The surface this nanobody covers on kinesin light chain is mostly helical, with a short stretch of loop. It mixes leucines and aromatic rings with asparagine, glutamine and lysine side chains.

Target sequence, which may be a single domain of the protein: MGDYPKALSSYEEALKIQLQSLPPNHPDVASSYNNIGAAYSDMGDYPKALSSHEQALKIKLQSLPPNHPDVASSYNNIGNAYRNMGDYPKALSSYEQALKIKLQSLPPNHPDVAGSYNNIGNAYRNMGDRRTALLFYTNAVQIAQKVLPSTHPHLQMFKRNLERAKQKL

Starting nanobody: QVQLQESGGGLVQPGGSLRLSCAASGFTFEEYIMYWVRQAPEKGLEWVSTILQGGKFTYYKDSVKGRFTVSRDNAKNTLYLQMNSLKPEDAAQYYCATPFEDENGDDYRGQGTQVTVSS

This is the structural model for those sequences.
Amino acid sequence: MGDYPKALSSYEEALKIQLQSLPPNHPDVASSYNNIGAAYSDMGDYPKALSSHEQALKIKLQSLPPNHPDVASSYNNIGNAYRNMGDYPKALSSYEQALKIKLQSLPPNHPDVAGSYNNIGNAYRNMGDRRTALLFYTNAVQIAQKVLPSTHPHLQMFKRNLERAKQKL
Amino acid sequence: QVQLQESGGGLVQPGGSLRLSCAASGFTFEEYIMYWVRQAPEKGLEWVSTILQGGKFTYYKDSVKGRFTVSRDNAKNTLYLQMNSLKPEDAAQYYCATPFEDENGDDYRGQGTQVTVSS
Repeated sequence: MGDYPKALSSYEEALKIQLQSLPPNHPDVASSYNNIGAAYSDMGDYPKALSSHEQALKIKLQSLPPNHPDVASSYNNIGNAYRNMGDYPKALSSYEQALKIKLQSLPPNHPDVAGSYNNIGNAYRNMGDRRTALLFYTNAVQIAQKVLPSTHPHLQMFKRNLERAKQKL
Repeated sequence: QVQLQESGGGLVQPGGSLRLSCAASGFTFEEYIMYWVRQAPEKGLEWVSTILQGGKFTYYKDSVKGRFTVSRDNAKNTLYLQMNSLKPEDAAQYYCATPFEDENGDDYRGQGTQVTVSS
């Protein structure tokens, strides 16, 4: 669990084996790049995380409809990498793409849509637009509290983000 | 009691326009996200457009982006969908909805209004 260099090495070996026997646009190849990106993110190498997640997205777009939930997941991962690197406008753009895709495949009251509102709120907060961040955090809470238990970790996180944004010191 | 009443549907030729309205009552309209869904015969509900509480942020299904415009008048508790350049694939029953839970745990939506596009 906490041995990220070993996890990375294992994922890179799996990718090498997959490329020997699978087409380069195979979904398993995209999954391997996603795992590599997550390992780099856990290690704090956000530029390499971004590059890996962009490769996963490229592969998914070759084999999946553009409104597929896995495509939305890649845009979310790319947004997280940009936000961790401090490129908040690109983080916002990536999160907005993820939301657009989710709205095409999920009901507007789905908890994954709430997650996208929270992510967009985070980007606006980082850019200093507290009023817009409050709007998006409010939407995340309104949706999530209707469908998730009050103890759910995501709902608690959305509420904490909303309250911190209200209480500027 | 929560009520949503859609209107403005009808028969239109391809390339034509319609403006749908949704009159809302029984809740604080301005505090809720509103959205449009549609259902063609023998198909499931399909999301069309969403508008957030202040009316500034709007989202569209790709196939309607640039042709449809969602708006709201919070003073009149009314949601709108301006539909331009209508295509046969836009023919459906259109419903307005909000993520406000009814007694069954489902989002409230109205009875719908029929849009028919014929060539």

Every structure here is computed, and every effect on binding is predicted from those structures rather than measured. Each variant is compared with the parent sequence, meaning the best design so far. Substitutions are always in the binder, and numbering is sequential along each chain, not by an antibody scheme.

I33, in CDR1, rests against target N139. Does I33L leave predicted binding unchanged?

Result: No, predicted binding goes up sharply, and I33L joins the parent sequence. L33 keeps the contact with N139 and also reaches target Y117. Elsewhere, binder L52 gains contact with target L135 and binder D107 forms a salt bridge with target K146, while binder D62 loses a hydrogen bond to target Q104. Leucine is the same size as isoleucine but branches farther from the backbone, which probably helps it meet the tyrosine ring.

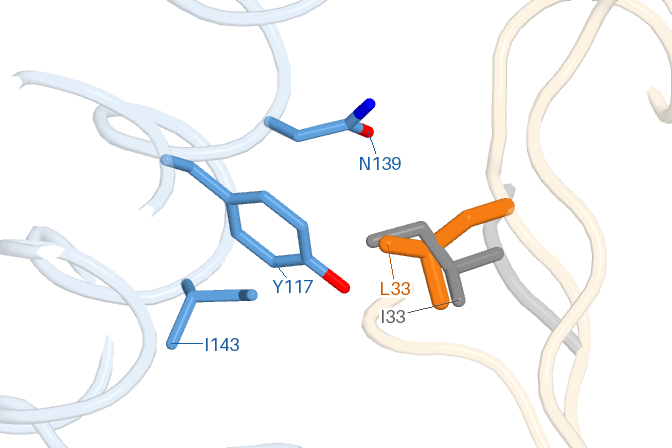
I33L, with the old side chain in gray, the new one in orange, and target Y117, N139 and I143 in blue. Dashes in these pictures mark polar contacts in a single prediction; the description keeps to bonds found in a majority of the models.

Y32, in CDR1, lies against target Q142, and Y59, in CDR2, covers target L99 and L103. What do Y32R and Y59L together predict for target engagement?

Result: Probably much weaker engagement. R32 puts a positive charge near target K146, and L59 touches L99 but not L103. Binder Y60 and D62 lose backbone hydrogen bonds to target Q104, and binder L52 leaves target Y117, although D62 gains a salt bridge with target K100. Charge repulsion and reduced hydrophobic cover could both contribute.

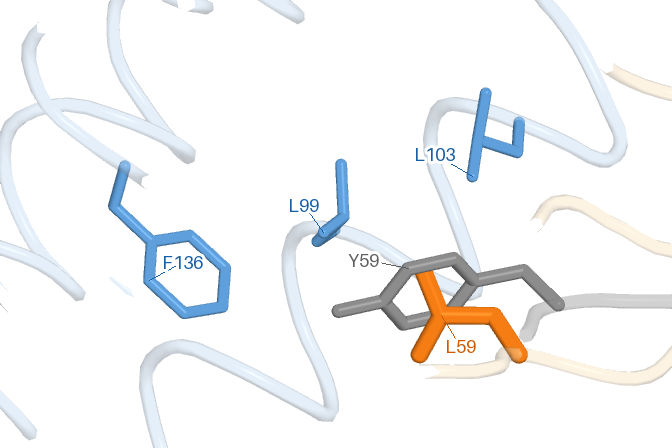
Y59L beside target L99, L103 and F136.

F57, in CDR2, nestles among target T132, L135 and F136, while D106, in CDR3, only grazes target K146. If we introduce F57L and D106N, should we expect the binder to improve?

Result: No, expect a large decline. The binder shifts on the target, L57 retains only F136, N106 has no consistent partner, and binder L52 loses target Y117. A leucine plausibly cannot span the patch that the ring covers, though the effect of D106N cannot be separated out.

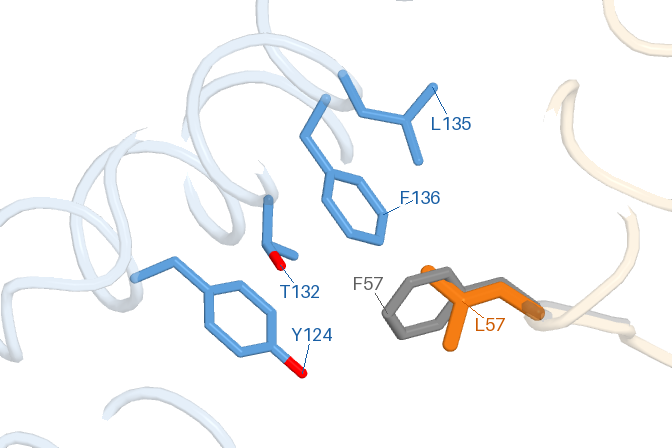
F57L with target Y124, T132, L135 and F136.

D107, in CDR3, sits against target N109, hydrogen-bonds to it and forms a salt bridge with target K146. Does D107Y leave predicted binding unchanged?

Result: Yes, it is about unchanged in the model, and the parent sequence keeps D107. Y107 trades the aspartate's contacts for packing against target P108. Binder E101 picks up a hydrogen bond to N109, and binder Y59 exchanges target L103 for E96 and F136, while binder W47 and L52 each lose some packing. The gains and losses may roughly cancel.

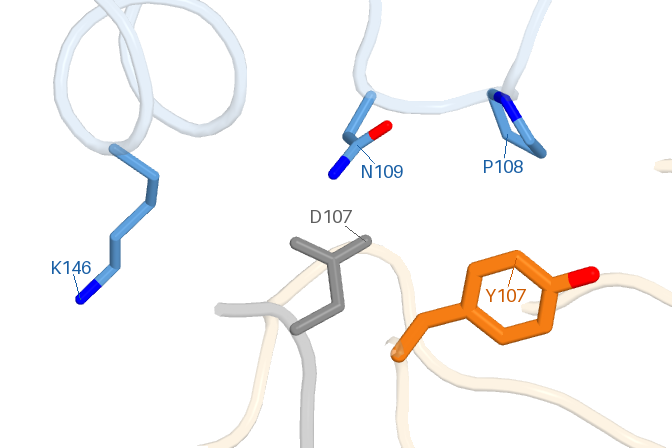
D107Y with target P108, N109 and K146.

Q53, in CDR2, leans on target L135 and hydrogen-bonds to target N139. What is the predicted consequence of Q53A for target engagement?

Result: Probably much weaker engagement. The variant cannot be placed reliably on the target, so its contacts are unknown. Alanine has neither glutamine's reach nor its amide, which suggests that the packing, the hydrogen bond or both matter.

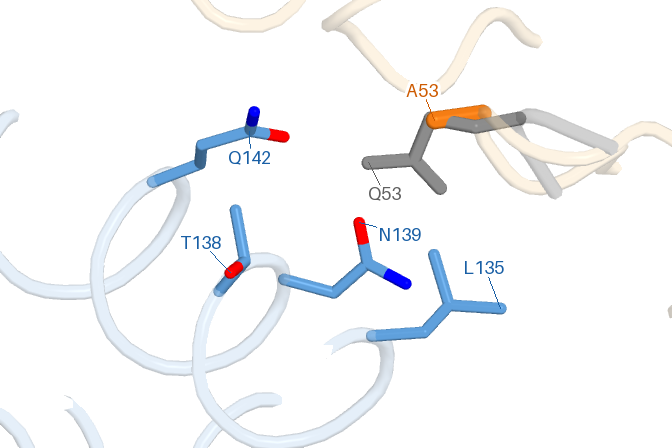
Q53A with target L135, T138, N139 and Q142.

Binder L33 contacts target Y117 and N139. If we introduce L33V, should we expect the binder to improve?

Result: No, expect a steep decline. No trustworthy model of the complex emerges. Valine branches next to the backbone, as isoleucine does, and is shorter still, so it probably falls short of Y117.

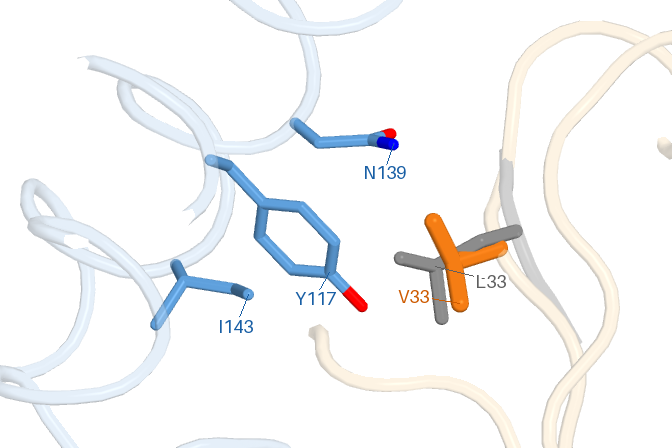
L33V near target Y117, N139 and I143.

Binder F57 covers target T132, L135 and F136, and P99, in CDR3, brushes target Q142 and K146. Do F57T and P99K together leave predicted binding unchanged?

Result: No, predicted binding goes down sharply, and the binder's position becomes uncertain. Threonine offers little of the ring's hydrophobic surface, while lysine removes proline's backbone constraint and may bring positive charge toward K146. Either substitution could be responsible.

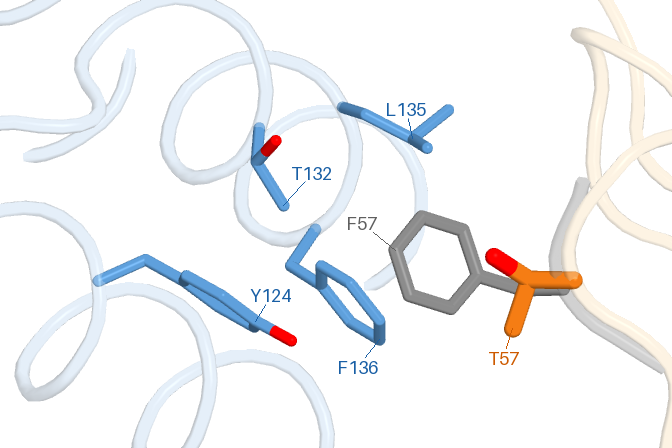
F57T, with the variant laid onto the parent's pose, beside target Y124, T132, L135 and F136.

Binder Q53 lies along target L135 and makes a hydrogen bond to target N139. What does Q53H predict for target engagement?

Result: Probably far weaker engagement, with no dependable arrangement of the two proteins. Histidine can form hydrogen bonds, but its rigid ring presents them differently from a flexible glutamine. Taken with Q53A, this suggests that the site needs a particular reach and geometry as well as polarity.

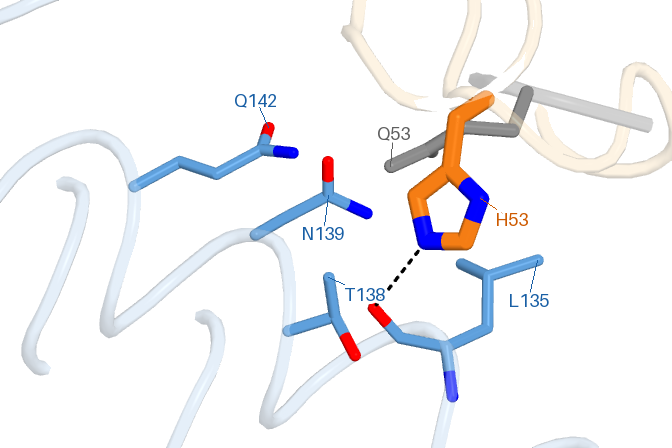
Q53H with target L135, T138, N139 and Q142.

The side chain of binder L33 meets target Y117 and N139. If we introduce L33A, should we expect the binder to improve?

Result: No, expect a large decline. The prediction does not settle on a convincing complex. A lone methyl group would likely leave a gap where leucine meets the target, in keeping with the valine variant.

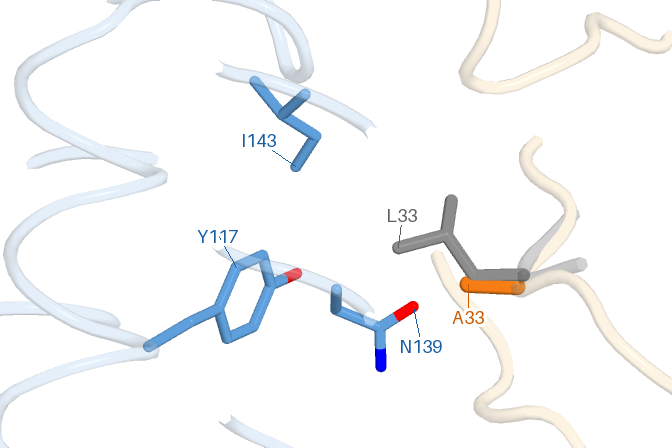
L33A, with the variant laid onto the parent's pose, near target Y117, N139 and I143.

In CDR3, D102 has no consistent contact with the target, and G105 just skims target K146. Do D102N and G105E together leave predicted binding unchanged?

Result: No, predicted binding goes up, and both substitutions enter the parent sequence. N102 rests against target Q145, while E105 stays at the fringe of K146 without forming a salt bridge. The new packing may help, as may moving a negative charge along the loop, but neither substitution can be credited alone.

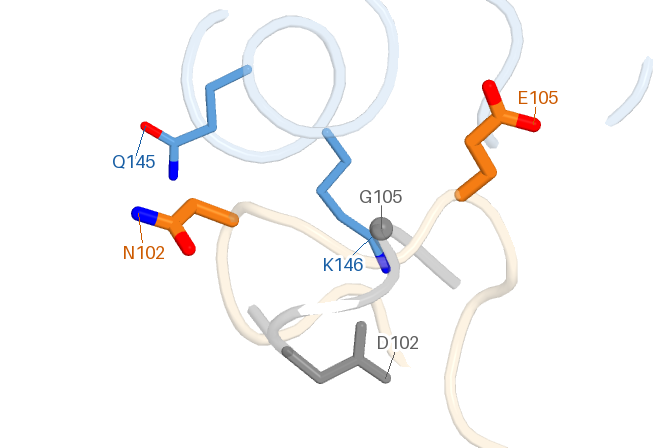
D102N and G105E, with the old binder laid onto the new pose, beside target Q145 and K146.

Binder Q53 touches target L135 and hydrogen-bonds to N139, while binder D106 makes only glancing contact with target K146. What is the predicted consequence of Q53A with D106S for target engagement?

Result: Probably much weaker engagement. A53 hardly reaches L135, and the hydrogen bond to N139 is gone, although S106 makes a backbone hydrogen bond to K146. Binder L33 swaps target Y117 for I143, and binder L52 swaps L135 for N139. Because Q53A alone also fares badly in an earlier parent sequence, it is the likelier cause.

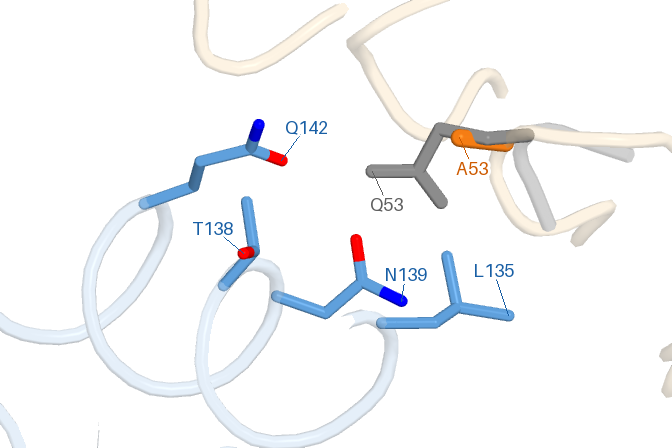
Q53A beside target L135, T138, N139 and Q142.

Binder Y32 sits against target Q142. If we introduce Y32F, should we expect the binder to improve?

Result: No, expect no meaningful change, and the parent sequence keeps Y32. F32 also sits against Q142, so the ring appears to supply this contact, with little help from the hydroxyl.

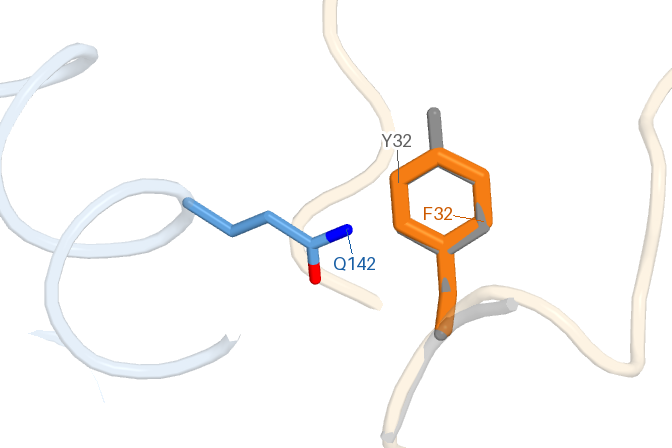
Y32F with target Q142.

Binder P99 lightly touches target K146, while binder D107 forms a salt bridge with that lysine and lies against target N109. Do P99Y and D107Y together leave predicted binding unchanged?

Result: No, predicted binding goes down. Y99 packs against K146, but the salt bridge is lost and Y107 only grazes target P108. In CDR1, E31 loses its backbone hydrogen bond to target Q142, and L33 leaves target Y117. D107Y alone is about neutral in an earlier parent sequence, so P99Y or the combination may be what unsettles CDR1.

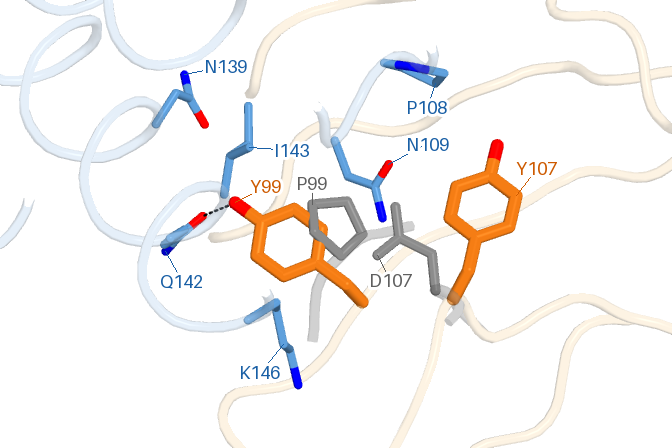
P99Y and D107Y with target P108, N109, N139, Q142, I143 and K146.

In CDR3, F100 makes a backbone hydrogen bond to target K146, and D106 brushes the same lysine. What do F100V and D106Y together predict for target engagement?

Result: Probably stronger engagement, and both substitutions are carried forward. V100 scarcely meets K146, Y106 has no stable target contact, and binder D107 loses its packing against target N109. The contacts do not explain the improvement.

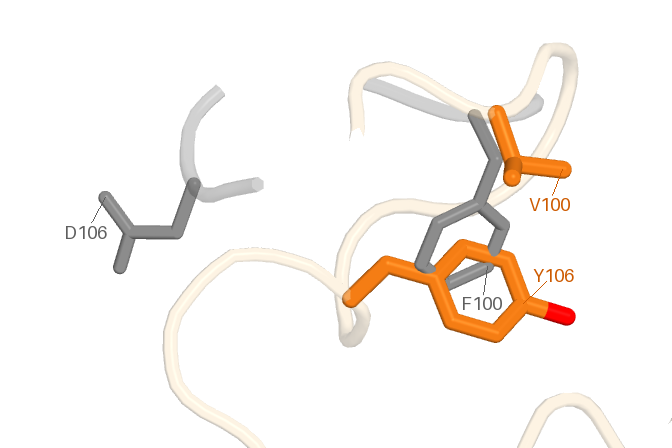
F100V and D106Y, with no target residue close enough to be drawn.

Binder L33 rests on target Y117 and N139, and binder Y59 on target L99 and L103. If we introduce L33F and Y59R, should we expect the binder to improve?

Result: No, expect a large decline. F33 keeps N139 but touches target I143 in place of Y117. R59 keeps L103 and forms a salt bridge with target E96, but gives up L99. Binder L52 also loses Y117, and binder F57 loses target Y124. The ring may be too bulky at position 33, or arginine a poor match for the leucines; the new salt bridge does not appear to compensate.

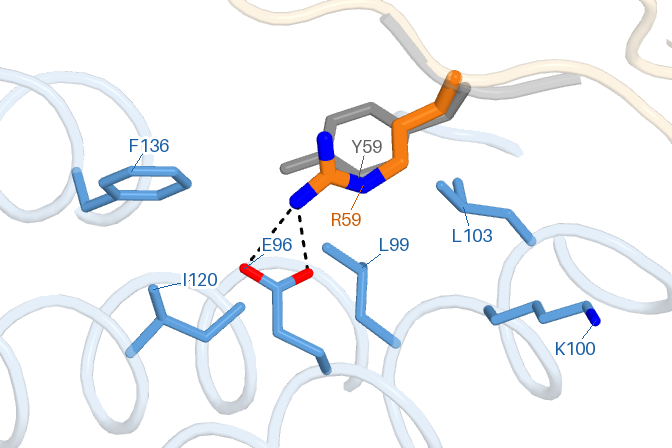
Y59R with target E96, L99, K100, L103, I120 and F136.

The best design overall carries I33L, F100V, D102N, G105E and D106Y. It ranks far above the starting nanobody, and its interface is predicted with confidence.

Final sequence: QVQLQESGGGLVQPGGSLRLSCAASGFTFEEYLMYWVRQAPEKGLEWVSTILQGGKFTYYKDSVKGRFTVSRDNAKNTLYLQMNSLKPEDAAQYYCATPVENENEYDYRGQGTQVTVSS

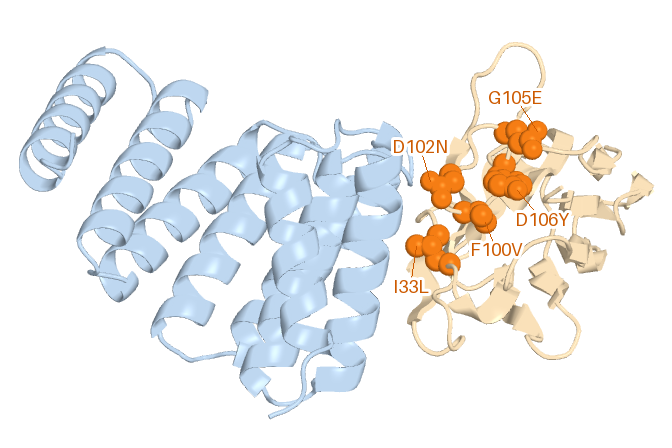
The whole final complex, with the target in pale blue, the binder in pale orange and the side chains that differ from the start as orange spheres.

What does this target want from a binder? The predictions favor closely fitted hydrophobic side chains from CDR1 and CDR2, with a well-placed amide beside them. The clearest preferences are leucine at binder position 33, against target Y117 and N139, and glutamine at 53, against target L135 and hydrogen-bonded to N139. Aromatic rings also seem preferred at 57, over target Y124, T132, L135 and F136, and at 59, over target L99 and L103, though that evidence comes from paired substitutions. Binder Y35, W47, L52, Y60 and D62 add contacts whose importance is untested.

There is more latitude at binder position 32, where tyrosine or phenylalanine serves, and in CDR3, where N102 with E105 and V100 with Y106 are favored as pairs and the D107 salt bridge appears replaceable. The predictions argue against isoleucine, valine or alanine at 33, and against alanine or histidine at 53. With less certainty about the individual cause, they also disfavor phenylalanine at 33, smaller side chains at 57, leucine or arginine at 59, replacing P99, and positive charge near target K146.